Edits to a minibinder against a Herbaspirillum stress tolerance protein

The target is a NirD/YgiW/YdeI family stress tolerance protein from Herbaspirillum, or possibly one domain of it: MLAFAVVFAGATLTTTAFAQYTGPSHKPSIQTVASAAKSADDTHVVLVGVIIAKLRDEHYTFQDGSGKIEIEIDDKHFPTTPISETTQVRIYGKVDKHFGKDATIDVKKVEPF

The starting design is a 76-residue minibinder: GYERYFAIFPYVEFPDGRVLATRAPIEVIVEDGESEEEARRRAEAIARAIREYYEQTPGAIILISALPFRRPLPAQ

A model of the two together, with the target as the first chain:
Amino acid sequence: MLAFAVVFAGATLTTTAFAQYTGPSHKPSIQTVASAAKSADDTHVVLVGVIIAKLRDEHYTFQDGSGKIEIEIDDKHFPTTPISETTQVRIYGKVDKHFGKDATIDVKKVEPF
Amino acid sequence: GYERYFAIFPYVEFPDGRVLATRAPIEVIVEDGESEEEARRRAEAIARAIREYYEQTPGAIILISALPFRRPLPAQ
């Protein structure tokens, strides 16, 4: 182990040129419903699960292994391919949290698999 | 009548960015003479086996669950 540490210190300083974008990223981590529900207002989230029910116009129940959450999907963003309560989807959105209310997700994109 | 089943929804994201996911679930039907809990245990065992297989890949994100569903039997 000591010999490896000496080689590492001496060998790694000569070339580091990779083209990288080091600014802000729009790649939110995949989270669970339970984690998203605990997140702050306006947190960007990506969830994977199923849309198990329509509650009212533009409002649905989304479910994964961790729980259920209400989601809002404008009709313009809803997929034109038929989906059912057993169609796995990836959704992209933001946590919408108001004091005294349960968190919901404002969904901007739905990707059926 | 209705048919009761558990749906398993595999999702695996590999460190290189590849995604293995199913549009439709793997179905575990509650059999005649079987309790729903017995069928749930069978479905969860399948989900666990899949998870354990992909957990061998360091850095993989694995989301796999077994959820209960019902569907109507044909009216014929």
């Amino acid at each position: 182990m000591l010999a490896f540490a000496v080689v590492f210190a001496g060998a790694t300083l000569t070339t580091t040129a990779f083209a990288q974008y080091t600014g802000p990223s729009h790649k939110p981590s995949i989270q669970t419903v339970a984690s998203a529900a605990k997140s702050a207002d306006d947190t960007h989230v990506v969830l994977v699960g199923v849309i198990i029910a329509k509650l009212r116009d533009e409002h649905y129940t989304f479910q994964d292994g961790s729980g259920k959450i209400e989601i809002e999907i404008d009709d313009k963003h809803f997929p034109t391919t038929p989906i059912s309560e057993t169609t796995q989807v990836r959704i992209y959105g933001k946590v919408d949290k108001h004091f005294g209310k349960d968190a919901t997700i404002d969904v901007k994109k739905v990707e059926p698999f | 009548g209705y048919e009761r089943y558990f749906a398993i929804f595999p999702y695996v994201e590999f460190p290189d960015g590849r995604v293995l996911a199913t549009r439709a679930p793997i179905e575990v039907i509650v059999e005649d003479g079987e309790s729903e809990e017995e069928a749930r245990r069978r479905a969860e065992a399948i989900a666990r086996a899949i998870r354990e297989y992909y957990e061998q890949t360091p850095g993989a994100i694995i989301l796999i669950s077994a959820l209960p569903f019902r569907r109507p039997l044909p009216a014929q």

The site mixes the target's hydrophobic Ile30, Val48, Val50 and Phe113 with its polar Gln63, Glu85, Thr86, Thr87, Gln88 and Arg90. The binder meets it with strand 1, strand 4 and a loop around Arg23. Every edit is to the binder. All structures and outcomes here are computed predictions about the interface, and none is measured.

Q: The first variant combines E13V and L67K. Glu13, in strand 1, grazes target Ile30, and Leu67, in strand 4, rests on target Gln63. What is the expected affinity change?

A: A large decrease, so the starting design remains the running best. The variant has no reliable placement on the target, leaving no contacts to show which edit is responsible.

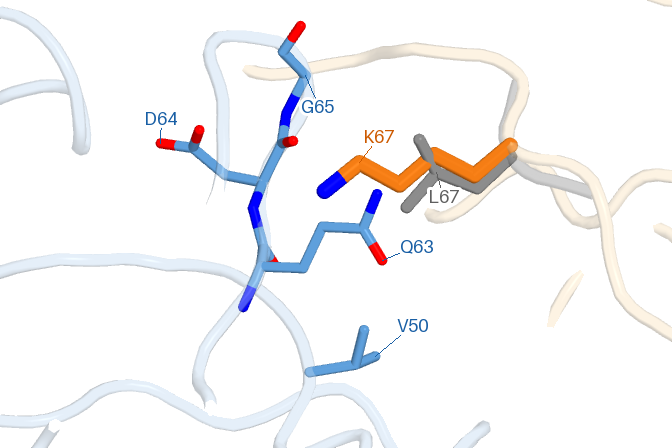
L67K is overlaid on the earlier pose near target Val50, Gln63 and Asp64, with the old side chain gray, the new one orange and target residues blue. Dashes in these pictures mark polar contacts in a single prediction; the text counts only contacts that most of the models share.

Q: Arg23 lies against target Thr87 and Phe113 and hydrogen-bonds to the target backbone at Pro82 and Gln88. In strand 4, Leu67 meets target Gln63, and Phe69 meets target Glu85 and Thr86. Are R23K, L67N and F69W together predicted to hurt or help binding?

A: They hurt predicted binding badly and are dropped. No dependable complex emerges. Keeping a positive charge at 23 and a ring at 69 is not enough in this combination.

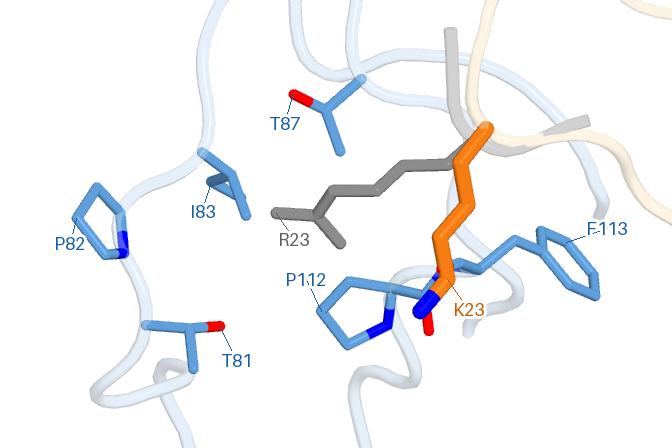
R23K is overlaid on the earlier pose near target Pro82, Thr87 and Phe113.

Q: Phe9, in strand 1, contacts target Val50, Thr86 and Gln88. The loop's Ala21 touches target Phe113, and Phe69 touches target Glu85 and Thr86. How does predicted affinity change with F9S, A21W and F69E?

A: Predicted affinity falls steeply, and the binder's position becomes uncertain. Removing both rings may strip away packing around target Thr86, though a bulky Trp21 could also interfere.

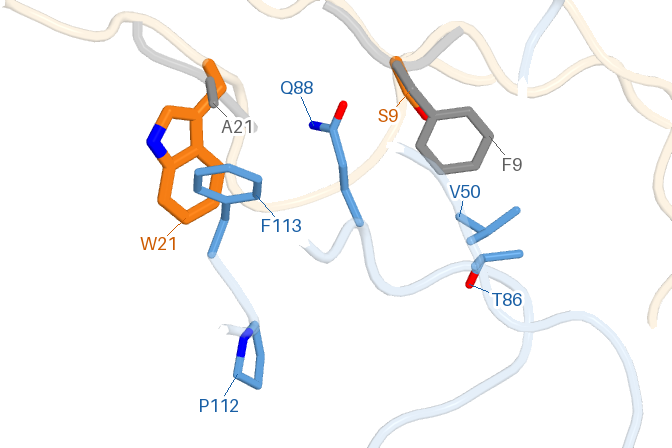
A21W and F9S are overlaid on the earlier pose near target Val50, Thr86, Gln88 and Phe113.

Q: R23Y alone replaces the arginine that touches target Pro82, Thr87, Gln88 and Phe113. What consequence does it have for modelled binding?

A: Modelled binding becomes weaker, so Arg23 stays. Of those partners, Tyr23 keeps only Phe113. The binder shifts, and its Glu13 gains a salt bridge to target Lys27, which apparently cannot repay the lost backbone hydrogen bonds.

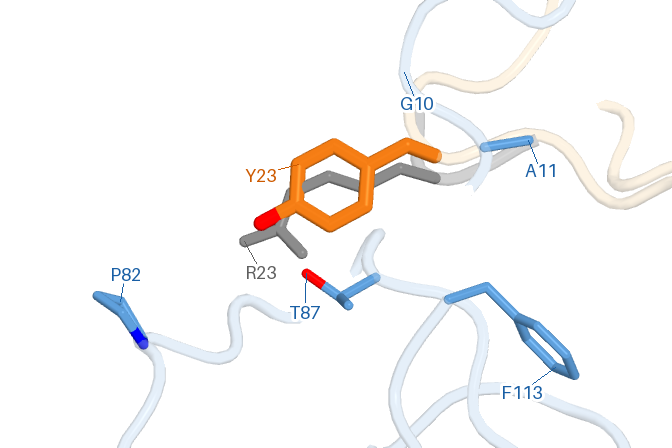
R23Y is shown near target Pro82, Thr87 and Phe113, with the old binder overlaid on the new pose.

Q: Glu13 lightly brushes target Ile30, and Ala21 sits against target Phe113. What affinity change is expected from E13Q with A21K?

A: A large decrease, with no trustworthy bound arrangement. A long lysine may fit poorly where alanine sits, but its effect cannot be separated from the loss of charge at 13.

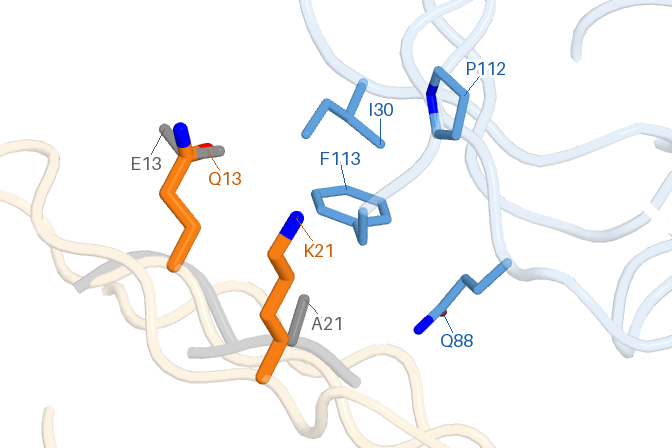
A21K and E13Q are overlaid on the earlier pose near target Ile30, Gln88 and Phe113.

Q: Phe9 rests on target Val50, Thr86 and Gln88, while Pro68, in strand 4, has no lasting target contact. Are F9Y and P68R predicted to hurt or help binding?

A: They help predicted binding, and both enter the running best. Tyr9 keeps the ring's contacts and adds a hydrogen bond to the backbone of target Thr86, while Arg68 finds no steady partner. As the binder shifts, Leu63 reaches target Ile30 and Ser65 bonds to the backbone of target Gly65, but Pro25 leaves target Thr86 and Phe69 leaves target Glu85. The added hydroxyl is a plausible cause, though the pair does not isolate it.

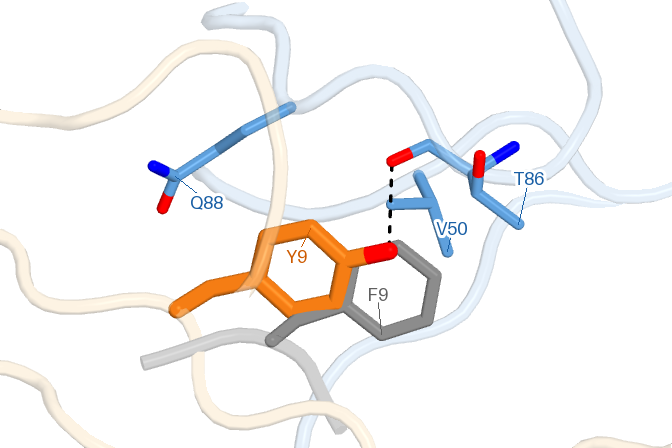
F9Y is shown with target Val50, Thr86 and Gln88.

Q: Val19, in strand 2, only skims target Arg90 and Phe113, and Leu67 leans on target Gln63. How does predicted affinity change with V19A and L67M?

A: Predicted affinity falls sharply, and neither edit is kept. Both positions stay nonpolar, and without a reliable complex there are no contacts to explain the loss.

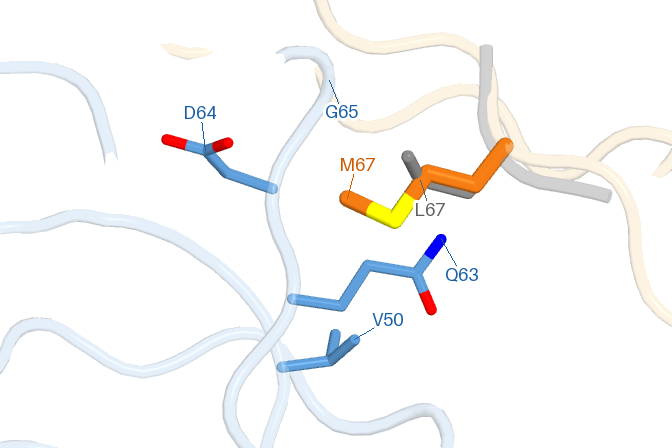
L67M is shown with target Val50, Gln63, Asp64 and Gly65.

Q: Ala21 contacts target Phe113. In strand 4, Ile61 has no steady target partner, and Ser65 hydrogen-bonds to the backbone of target Gly65. What do A21G, I61F and S65T do to modelled binding?

A: Modelled binding becomes stronger, and all three join the running best. Phe61 reaches target Ile30, which Leu63 releases, and Thr65 settles against target Asp64. Gly21 only grazes target Gln88 and Phe113. A ring suits the hydrophobic Ile30 and may contribute, but the gain belongs to the set.

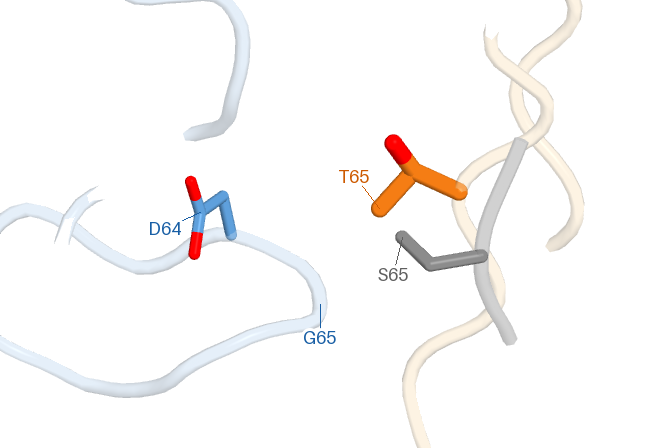
S65T is shown with target Asp64 and Gly65.

Q: Phe69 now lies against target Ile52 and Thr86. What is the expected affinity change for the F69Y variant?

A: A large increase, making this the running best. Tyr69 contacts target Glu85 and Thr86 and hydrogen-bonds to the Glu85 backbone. The binder also shifts, so that its Glu13 meets target Pro28 and bonds to the side chain and backbone of target Ser29. Tyrosine probably suits this polar patch by offering a hydroxyl along with its ring, and the distant contacts may add to the gain.

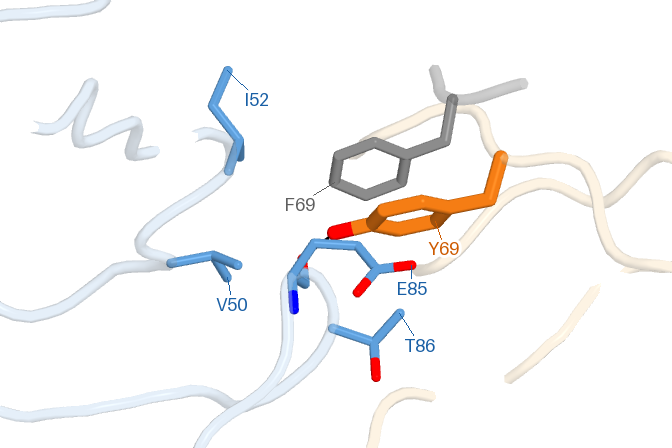
F69Y is shown with target Val50, Ile52, Glu85 and Thr86.

Q: Pro15, in a binder loop, just brushes target His26. Is P15S predicted to hurt or help binding?

A: It hurts predicted binding and is dropped. Ser15 has no stable target contact. The binder moves, with Phe61 gaining target Gln31 and Leu63 losing target Thr32. Proline's rigidity may help hold the loop in shape.

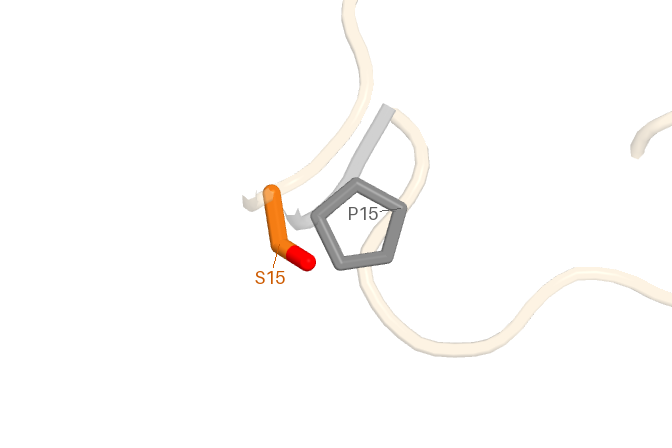
P15S is shown with the old binder overlaid on the new pose and no target residue close enough to draw.

Q: In the binder's loops, Thr22 bonds through its backbone to target Gln88, and Asp32 has no steady target contact. Tyr69 touches target Thr86 and bonds to the backbone of target Glu85. How does predicted affinity change with T22L, D32G and Y69F?

A: Predicted affinity falls greatly, and no convincing placement remains. Losing the Tyr69 hydroxyl probably contributes, given its earlier benefit, but the loop edits may also cost something.

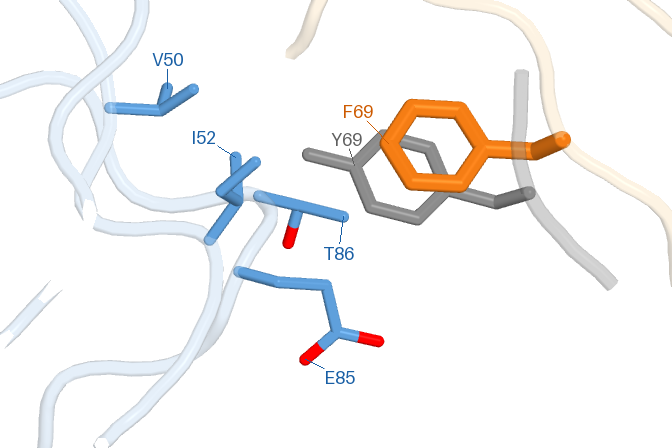
Y69F is shown with target Val50, Ile52, Glu85 and Thr86.

Q: Phe14, in strand 1, skims target His26, while Tyr69 engages target Glu85 and Thr86. What consequence does F14Y with Y69F have for modelled binding?

A: Modelled binding becomes much weaker, with no dependable complex. The missing hydroxyl at 69 is again a likely factor, although F14Y is not tested alone.

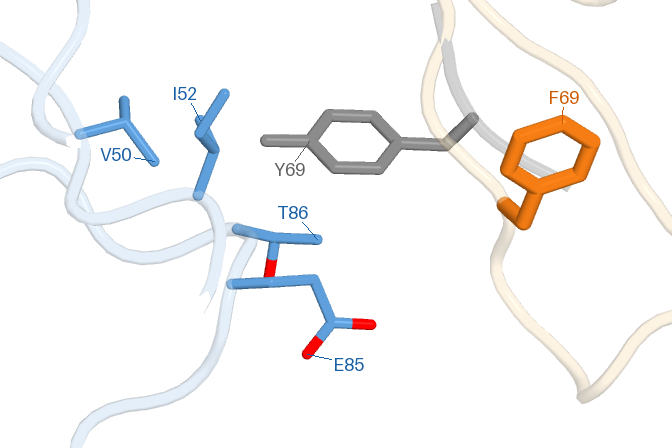
Y69F is overlaid on the earlier pose near target Val50, Ile52, Glu85 and Thr86.

Q: Phe61 now covers target Pro28 and Ile30, and Leu67 spans target Val50 and Gln63. What affinity change is expected from F61L with L67V?

A: A large decrease. Leu61 keeps only target Ile30, and Val67 only target Gln63. In the shifted binder, Leu63 trades target Thr32 for Ile30, and Glu13 loses target Pro28 and the Ser29 backbone. The smaller side chains seem too short to bridge their former partners.

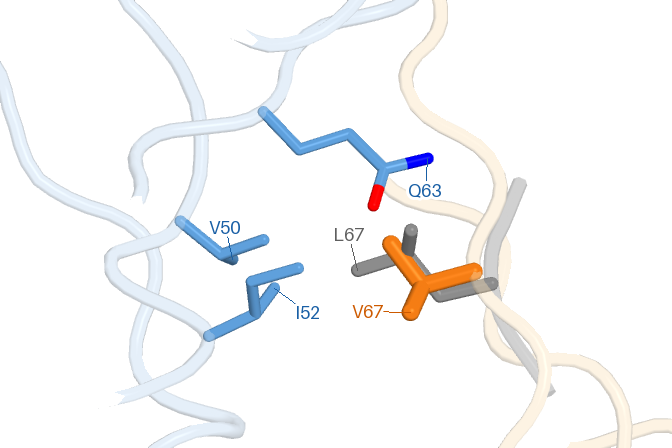
L67V is shown with target Val50, Ile52 and Gln63.

Q: F61E alone replaces the ring lying on target Pro28 and Ile30. Is it predicted to hurt or help binding?

A: It hurts predicted binding severely, and the binder cannot be placed reliably. A charged carboxylate is probably a poor substitute for a ring on this nonpolar patch, since burying it means giving up water.

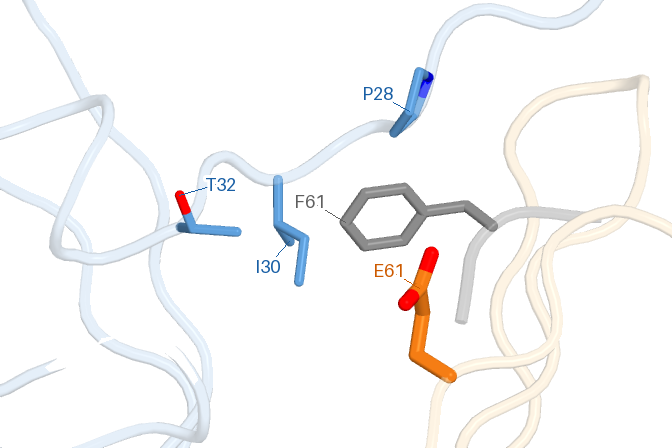
F61E is overlaid on the earlier pose near target Pro28, Ile30 and Thr32.

Q: Tyr9 contacts target Val50, Thr86 and Gln88 and bonds to the Thr86 backbone, while Phe61 covers target Pro28 and Ile30. How does predicted affinity change with Y9F and F61E?

A: Predicted affinity falls far below that of the running best. Phe9 keeps the packing but lacks the hydrogen bond, and Glu61 merely grazes target Ser29 and Ile30. The binder shifts, and Glu13 loses its packing on target Pro28 and its bonds to Ser29. Judging by the previous variant, F61E could suffice to explain the fall.

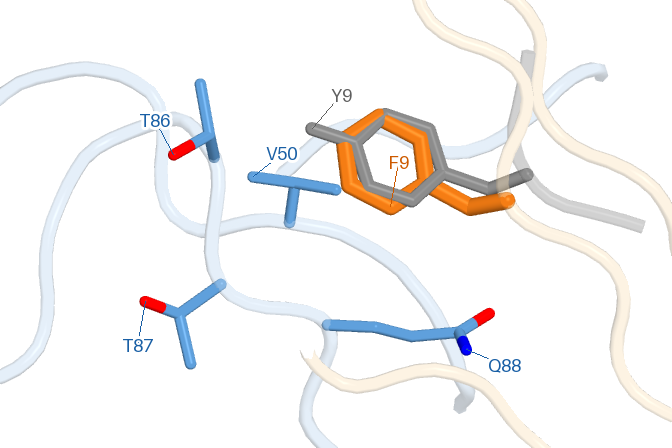
Y9F is shown with target Val50, Thr86, Thr87 and Gln88.

Q: Thr22 uses its backbone to hydrogen-bond to target Gln88. What does T22D do to modelled binding?

A: Modelled binding becomes much weaker. Asp22 keeps that bond, but the binder shifts and Glu13 gives up its hold on target Pro28 and its bonds to Ser29. The local contacts do not explain this, though the side chain may influence the loop's shape.

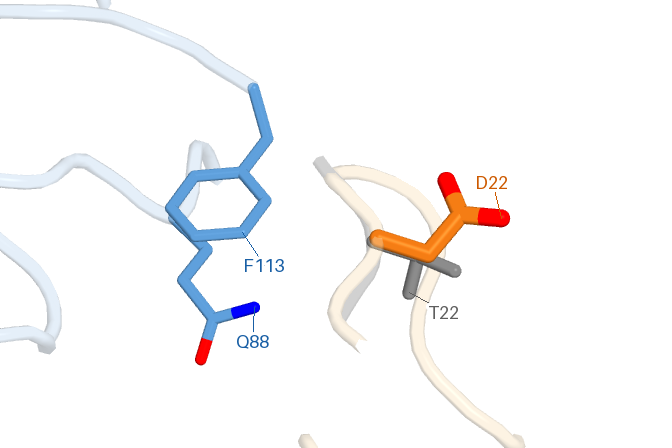
T22D is shown with target Gln88 and Phe113.

Q: In the running best, Arg23 lies against target Thr87 and Phe113, pairs backbones with target Gln88 and bonds to the Phe113 backbone. What is the expected affinity change for R23Y here?

A: A large decrease, with no reliable bound position. As before, a rigid ring seems unable to reproduce arginine's combination of reach, packing and hydrogen bonding.

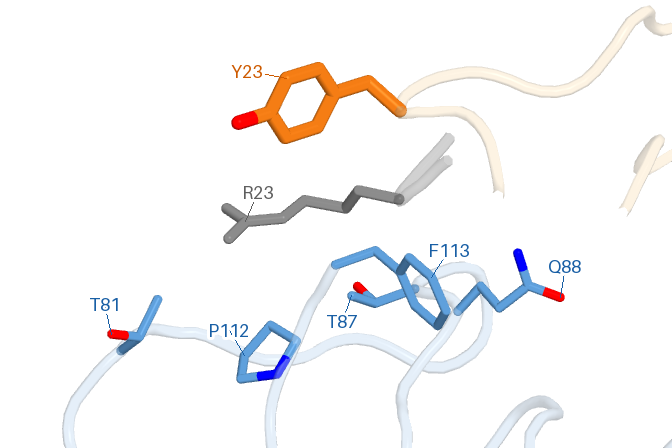
R23Y is overlaid on the earlier pose near target Thr87, Gln88 and Phe113.

Q: Glu13 touches target Pro28 and hydrogen-bonds to target Ser29, while Leu67 rests on target Val50 and Gln63. Are E13K and L67G predicted to hurt or help binding?

A: They hurt predicted binding greatly and are dropped. No trustworthy complex emerges. Lysine's side chain cannot accept hydrogen bonds as glutamate's does, and glycine removes packing and can loosen a strand, so either edit could be responsible.

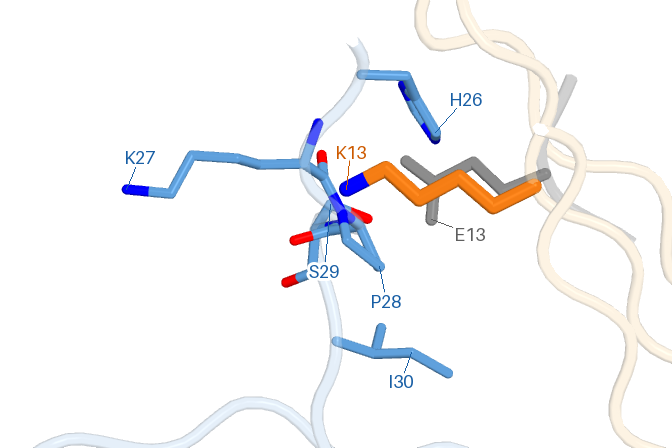
E13K is overlaid on the earlier pose near target Lys27, Pro28 and Ser29.

The overall best design carries F9Y, A21G, I61F, S65T, P68R and F69Y. Its interface is modelled with confidence, and its predicted binding is far better than that of the start.

Its sequence is: GYERYFAIYPYVEFPDGRVLGTRAPIEVIVEDGESEEEARRRAEAIARAIREYYEQTPGAFILITALRYRRPLPAQ

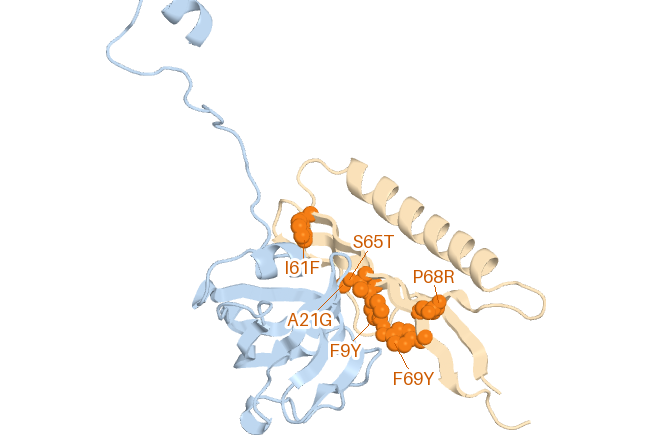
The whole final complex shows the target in pale blue, the binder in pale orange and side chains that differ from the start as orange spheres.

The predictions favor a binder that combines packing with hydrogen bonds to this target's backbone. Tyrosines at binder positions 9 and 69 do both, at target Thr86 and Glu85 respectively, with the clearest evidence for 69. Arginine is favored at 23, along target Thr87, Gln88 and Phe113. Elsewhere, the models favor an aromatic ring at 61 over target Pro28 and Ile30, and glutamate at 13 to bond with target Ser29, though 13 is only edited alongside other positions.

The binder's Tyr11 completes the hydrophobic contact with target Ile30, Val48 and Phe113, while its Leu63, Thr65 and Leu67 line the target's Gln63 to Gly65 stretch. Every variant replacing Leu67 fares far worse, although each carries other edits.

The predictions argue against an acidic side chain at binder position 22 or 61, tyrosine at 23, removing the hydroxyl at 69, and shrinking 61 and 67 together. They also favor keeping Pro15 and Thr22, whose side chains appear to matter more than their direct contacts suggest.